# Designing a nanobody against a Lichtheimia GSKIP domain-containing protein

The surface this nanobody covers on its target, a GSKIP domain-containing protein from Lichtheimia, is mostly helical. It spans an acidic helix near the N-terminus, a small polar patch around a glutamate, and a later helix bearing phenylalanine, leucine and lysine side chains, along with the loop that follows it.

Target sequence: MRKCSLDEELDAATREYDYGIVPGSCTVFVRDTANNVGRLDLTLLEDVLVVIDLTDQGYMVTSCSALSNAGLALATASKAQSHLNKPFETLESLLMAISPLFCQRFQEVLLSKLLQDPNTNKNSEEDVHQWVQPS

Starting nanobody sequence: DVQLVESGGGLVQPGGSLRLSCAASESIFRGFIMAWYRQGPGEQRELVAVISSAGITLYADSVKGRFTISRDNAKNMVYLLMSNLRPEDTAVYYCNRLDGEPWGQGTQVTVSS

Structure prediction before any mutation:
């Protein structure tokens, strides 16, 4: 049984991971609350389209397609293919398993948040706490 | 109905250890990156550690090697094991999803020699 609503979970999924996929590509196209089933597609940064089902069993890739002949797209599509119909508890764990660029972006975003020091305006912190920040 | 309940804080001597716990409601916890923050006296709340839904962990440099974040997805619990505590670790500690609101009451950790 799903403990939060299907709609809440699908909405979170479309926003939570946009930094690690082609921006704006996560689209929900099935919201079947009667059967507790959602379906979405998204495009991985490696240029692979995946279709993902959300059910009480979790998240599963049900289809994947490389959108280019680039080696990374073909390798990532093959990796997604090896995980077809394998349930993951979260969308994050699914994306971690199939998308190396998602893993990279995930770590970059989290590290940048950990390097932000909201107390940098207290005394001489400016001189030692200026870590690399993308601008 | 927001339910973030931090516990496990207390007074400890430098070098000591504490284990903080956070009970979170399903709607805050499931599928989210969870985090521990802390706010020292006169300071703004700062991010200390994060743990992804898949269990990937990252730490602020000030606590790396001393603190360990963990989560139990079945129980909607997040933990922070703090070792080798220093006076500068004195703060109110809060858990939340990353960039989340609202906040719980927090749990006070005081490291005093």
């Amino acid at each position: 049984m799903r403990k939060c609503s299907l709609d809440e979970e699908l909405d979170a999924a479309t926003r939570e991971y946009d930094y690690g996929i082609v921006p704006g590509s996560c689209t929900v196209f099935v919201r079947d609350t009667a059967n507790n089933v959602g379906r979405l597609d998204l495009t991985l940064l490696e240029d692979v389209l995946v279709v993902i089902d959300l059910t009480d069993q979790g998240y599963m890739v049900t289809s994947c397609s490389a959108l280019s002949n680039a080696g990374l797209a073909l390798a990532t599509a093959s990796k997604a293919q090896s995980h077809l119909n394998k349930p993951f508890e979260t969308l994050e764990s699914l994306l971690m398993a199939i998308s190396p660029l998602f893993c990279q972006r995930f770590q970059e975003v989290l590290l940048s948040k950990l390097l932000q020091d909201p107390n940098t305006n207290k005394n001489s912190e400016e001189d030692v706490h200026q870590w690399v920040q993308p601008s | 109905d927001v339910q973030l309940v931090e516990s496990g804080g207390g007074l400890v001597q430098p070098g000591g250890s504490l284990r903080l716990s956070c009970a979170a409601s399903e709607s805050i916890f499931r599928g989210f990156i969870m985090a521990w923050y802390r706010q020292g006296p006169g300071e703004q709340r700062e991010l200390v550690a994060v743990i992804s839904s898949a269990g990937i962990t990252l730490y602020a440099d000030s606590v790396k090697g001393r603190f360990t974040i963990s989560r139990d997805n079945a129980k909607n619990m997040v933990y922070l094991l703090m070792s080798n505590l220093r006076p500068e670790d004195t703060a109110v500690y809060y858990c939340n999803r990353l960039d989340g609101e609202p906040w719980g009451q927090g749990t006070q950790v005081t490291v005093s020699s």

Residues are numbered sequentially along each chain, not by an antibody scheme. All structures and binding effects here come from computation, not measurement.

## CDR2 near target Glu92 and Phe106

Can I order Ile56Trp without worrying about losing binding? No, predicted binding drops sharply. Binder Ile56 rests against target Phe106, whereas the tryptophan variant has no reliable modelled placement on the target. Aromatic rings often pair well, but this one may be too large for the space.

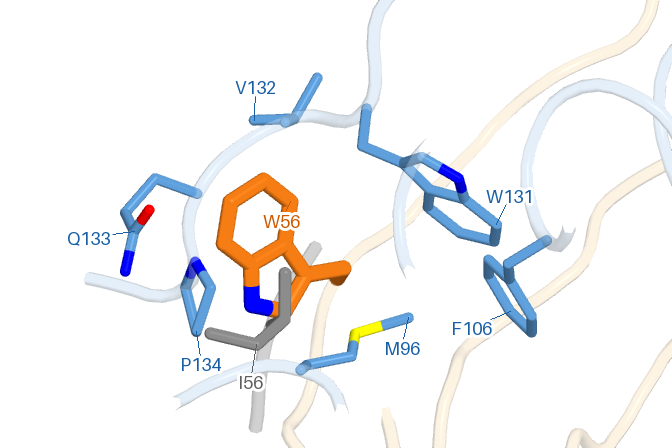
Ile56Trp near target Met96, Phe106 and Trp131, with the old side chain gray, the new one orange and target residues blue. Each close-up shows one of several predicted models, with close polar atoms joined by dashes; the text goes by what most predictions agree on, which may be fewer bonds.

Should Ser52Ile be considered a downgrade from the best design so far, still the starting sequence? Yes, a large predicted downgrade. Binder Ser52 hydrogen-bonds to target Glu92 and touches Phe106, and with isoleucine the bound arrangement becomes uncertain. A bulky, branched side chain probably crowds a spot where the loop runs close to the target.

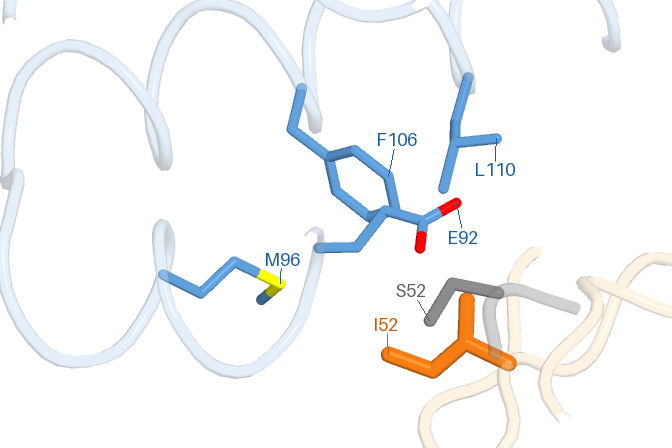
Ser52Ile with target Glu92, Met96, Phe106 and Leu110.

## CDR3 at target Lys113

Would dropping Leu98Phe from the panel mean missing a better binder? No, binding is expected to decline steeply. Binder Leu98 lies against target Lys113, whose hydrocarbon stem can make a good partner for leucine. Phenylalanine gives no dependable complex, perhaps because a rigid ring cannot reproduce that fit.

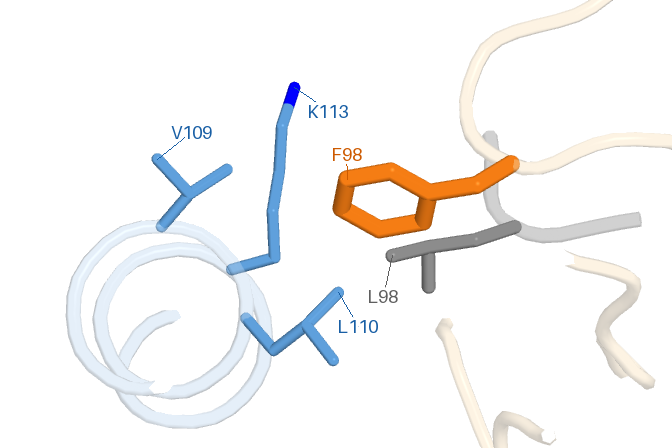
Leu98Phe with target Val109, Leu110 and Lys113.

How does Asp99His alter the interaction between binder and target? The modelled interaction is greatly diminished. Binder Asp99 forms a salt bridge with target Lys113, while the histidine variant cannot be placed with confidence. Histidine is mostly neutral, so the missing negative charge is a likely cause.

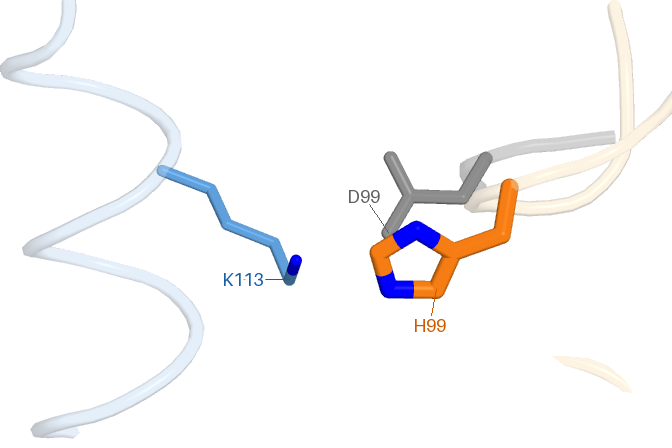
Asp99His laid onto the earlier design's pose, beside target Lys113.

## Along CDR2 and CDR3

Is Ala54Tyr bad news for binding? Yes, the prediction is very bad news. In CDR2, binder Ala54 touches target Ser93 and makes a backbone hydrogen bond to Glu92. No convincing complex emerges with tyrosine, whose bulk may keep the backbone from approaching so closely.

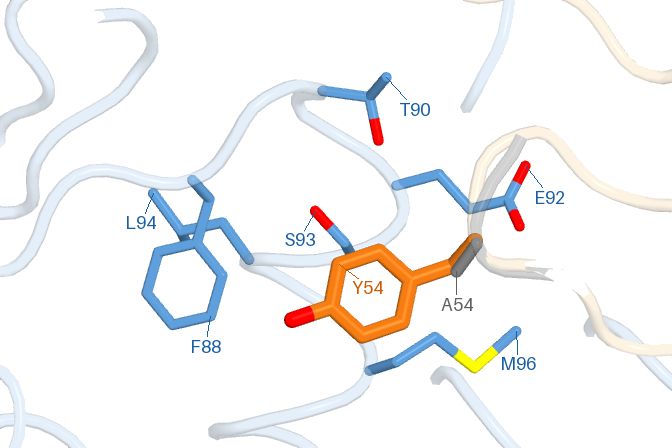
Ala54Tyr laid onto the earlier design's pose, near target Thr90, Glu92, Ser93 and Met96.

Can I order Tyr59His without putting binding at risk? Yes, predicted binding holds about steady. This binder CDR2 position only grazes target Leu114 with either side chain, which may explain the indifference. With nothing gained, Tyr59 stays.

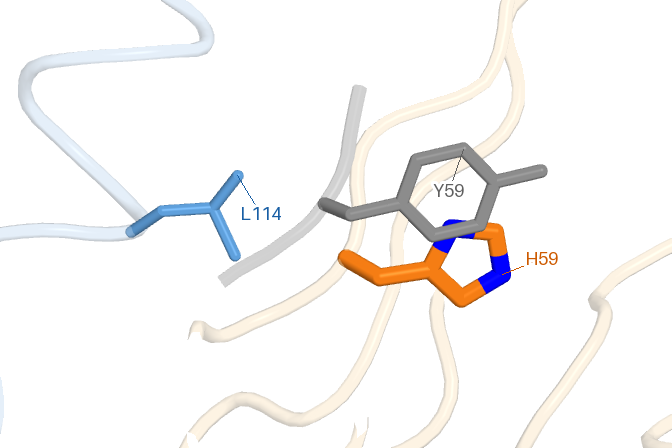
Tyr59His beside target Leu114.

Does Leu98Val count as a step down from the best design so far? Yes, it is computed to be a long step down. Leucine's contact from CDR3 to target Lys113 gives way to an uncertain binding arrangement. Since both a larger and a smaller hydrophobic residue fare badly, leucine's particular length and shape seem to matter.

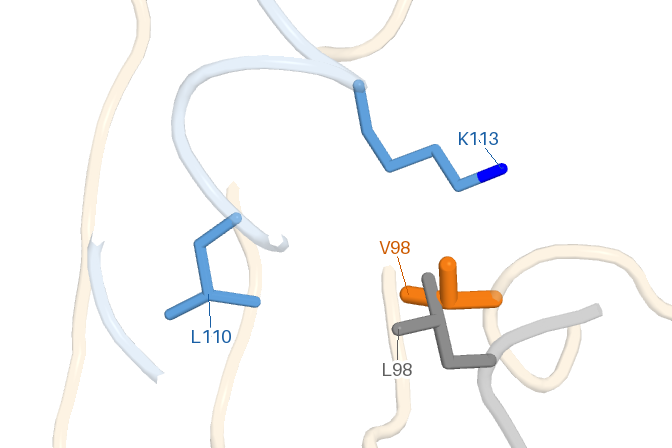
Leu98Val with target Leu110 and Lys113.

If I leave Ser52Gly off the panel, do I miss a better binder? Yes, keep it, as it is predicted to bind better. The binder gives up serine's hydrogen bond to target Glu92 and its packing against Phe106, and glycine only brushes those residues.

Lost contacts do not explain a gain. Taken with the isoleucine result, it suggests that room or backbone freedom in CDR2 matters more here than the hydrogen bond. Ser52Gly is carried forward.

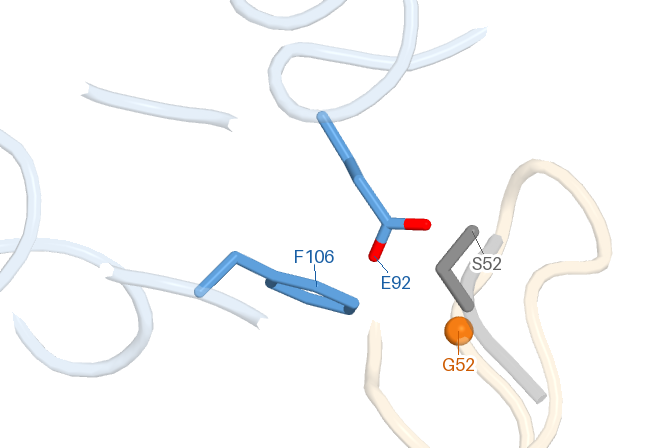
Ser52Gly with target Glu92 and Phe106.

What does Tyr59Phe do to the interaction, now that Gly52 is in place? It leaves the computed interaction essentially unaltered. Either ring makes only glancing contact with target Leu114, so the binder's hydroxyl appears dispensable. The mutation is not kept.

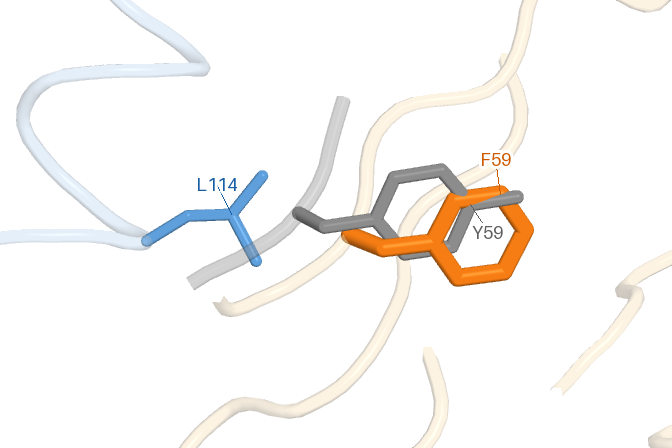
Tyr59Phe beside target Leu114.

Is Arg97Glu bad news for the binder? Yes, predicted binding is far weaker. Neither residue at this CDR3 position holds a lasting contact with the target, but the salt bridge between binder Arg30 and target Glu9 disappears. The effect may be indirect: reversing the charge could rearrange the binder's loops or make the approach to an acidic surface less favorable.

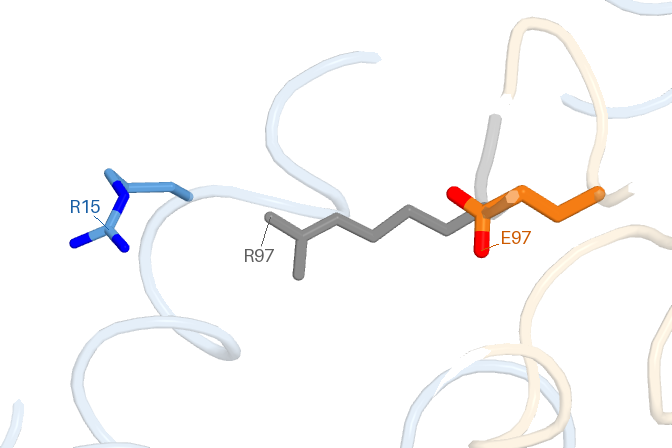
Arg97Glu with target Arg15.

## CDR1 and CDR2 around target Glu16 and Tyr17

Can I order Phe32Tyr without fear of weaker binding? Yes, binding is expected to improve. In CDR1, both rings lie against target Ala12 and Glu16, so the contacts do not account for the gain. A hydroxyl may simply suit this polar helix better than a bare ring does. Phe32Tyr joins Ser52Gly in the best design so far.

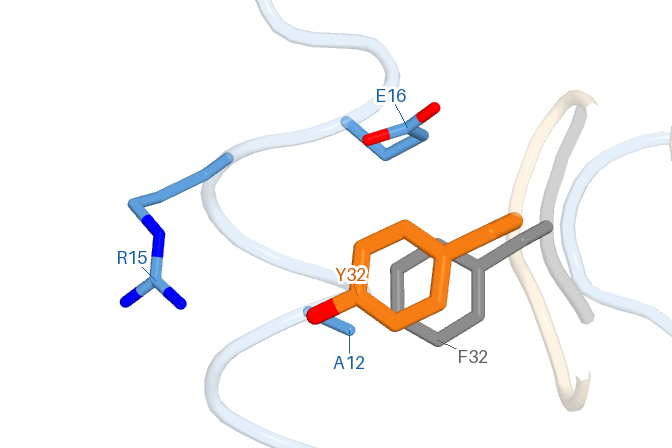
Phe32Tyr with target Ala12, Arg15 and Glu16.

Should we regard Ser53Tyr as a downgrade from that design? Yes, a severe one in the prediction. Binder Ser53, in CDR2, hydrogen-bonds to target Tyr17 and Thr90, sits against Thr90, and makes a backbone hydrogen bond to Glu92. The tyrosine variant finds no trustworthy placement, plausibly because its stiff ring cannot fit into this polar network.

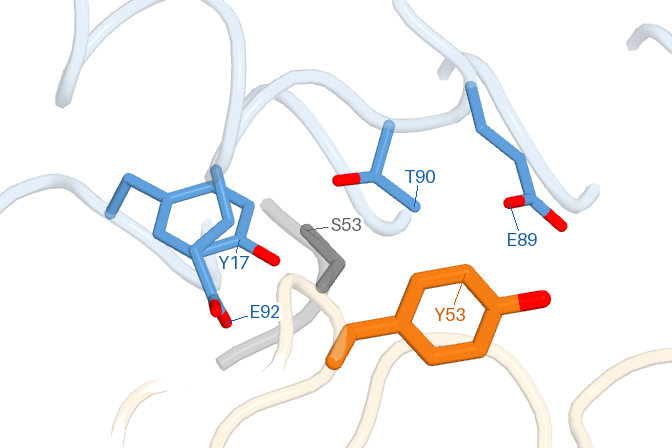
Ser53Tyr with target Tyr17, Glu89, Thr90 and Glu92.

Would skipping Ser53Gln cost me a better binder? No, it is predicted to bind about the same. Glutamine keeps the hydrogen bond to target Tyr17, the backbone bond to Glu92 and the packing against Thr90. It trades the Thr90 hydrogen bond for packing against Glu92. A longer side chain thus seems acceptable if it is flexible and polar, but the binder retains Ser53.

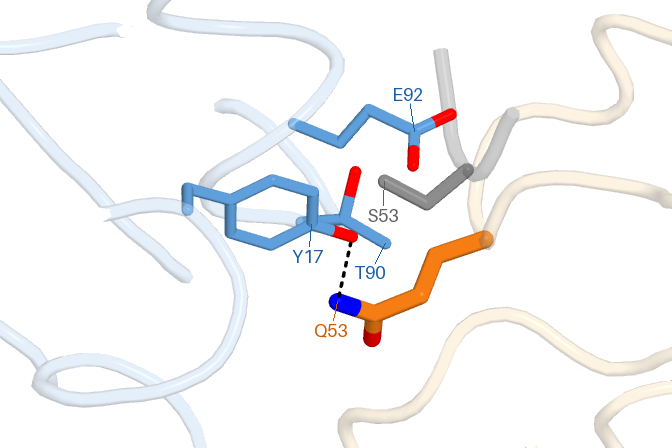
Ser53Gln with target Tyr17, Thr90 and Glu92.

## CDR2 on the leucine-rich helix

How does Val50Met change the interaction with the target? The predicted interaction is much diminished. Binder Val50 sits against target Leu110, and with methionine the complex is no longer well defined. Both side chains are hydrophobic, so methionine's extra length or lack of branching is the likelier problem.

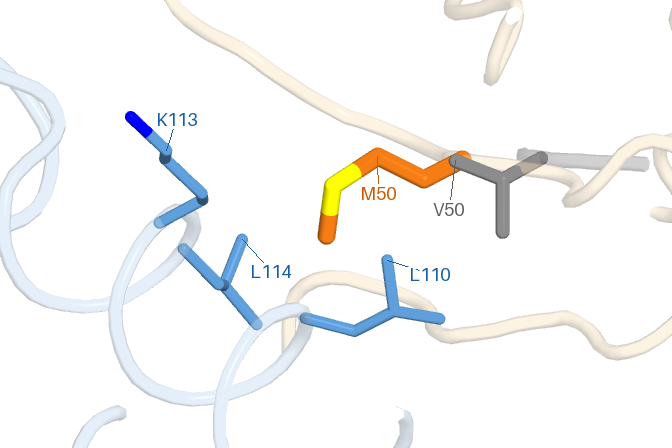
Val50Met with target Leu110, Lys113 and Leu114.

Is Leu58Phe bad news for binding? No, it is very good news, with a large predicted gain. Binder Leu58 touches target Leu110, Leu111 and Leu114. Phenylalanine keeps these partners and also reaches Phe106 and Gln107, so its broad ring probably covers this nonpolar helix face more fully.

Contacts shift elsewhere too. Binder Glu26 gains a hydrogen bond to target Ser5, binder Val50 reaches target Leu114, and binder Arg97 comes near the like-charged target Arg15. Meanwhile, binder Ile33 loses contact with target Leu110, and binder Ser53 loses its hydrogen bond to target Thr90. Leu58Phe is carried forward.

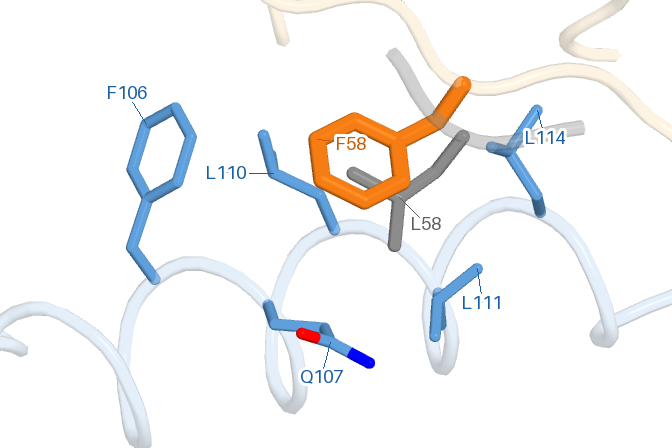
Leu58Phe with target Phe106, Gln107, Leu110, Leu111 and Leu114.

Can I order Phe58Tyr without worrying about losing binding? No, modelled binding drops. Tyrosine still meets target Phe106, Gln107, Leu110 and Leu111, but no longer Leu114. Binder Val50 also loses that leucine, binder Glu26 loses its bond to target Ser5, and binder Arg97 moves away from target Arg15. The hydroxyl may sit poorly on this greasy surface and shift the ring. Phe58 stays.

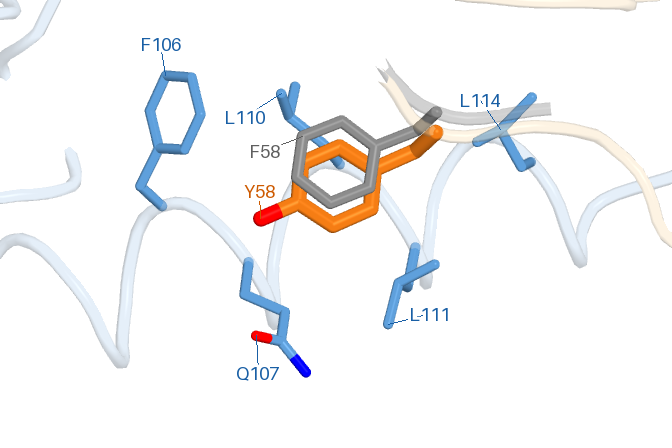
Phe58Tyr with target Phe106, Gln107, Leu110, Leu111 and Leu114.

## The whole interface

The best design overall is Phe32Tyr+Ser52Gly+Leu58Phe. It is predicted to bind far better than the starting nanobody, and its interface is modelled with confidence.

Final sequence: DVQLVESGGGLVQPGGSLRLSCAASESIFRGYIMAWYRQGPGEQRELVAVIGSAGITFYADSVKGRFTISRDNAKNMVYLLMSNLRPEDTAVYYCNRLDGEPWGQGTQVTVSS

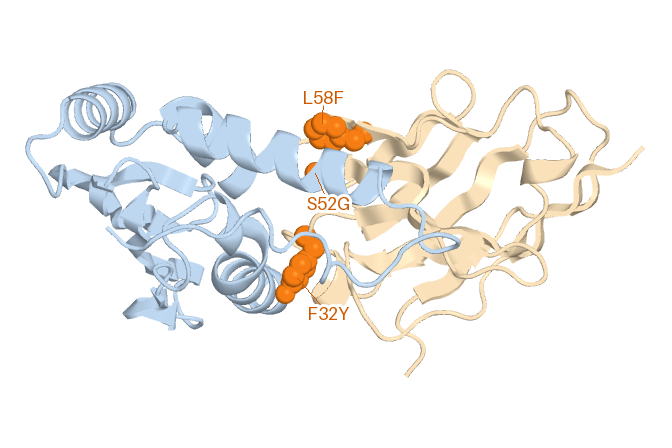
The final complex, with the target pale blue, the binder pale orange and the side chains that differ from the start as orange spheres.

On the target helix running from Phe106 to Leu114, the predictions favor hydrophobic side chains of closely matched shape. That means phenylalanine at binder position 58, ahead of leucine or tyrosine, supported by Val50 and Ile56. At target Lys113, they favor binder Leu98 for packing and Asp99 for the salt bridge.

Around target Glu92, they favor a compact CDR2, with glycine at 52, serine or glutamine at 53 to hydrogen-bond with target Tyr17, and alanine at 54. Against the acidic helix, tyrosine is preferred to phenylalanine at binder position 32. Binder Ile33 and framework residues such as Gln44 and Leu47 also make contacts but are untested, while the peripheral position 59 accepts histidine or phenylalanine without predicted benefit.

The predictions argue against the bulkier replacements tried at binder positions 50, 52, 54 and 56, tyrosine at 53, and phenylalanine or valine at 98. They also disfavor removing the negative charge at 99 or reversing the positive charge at 97.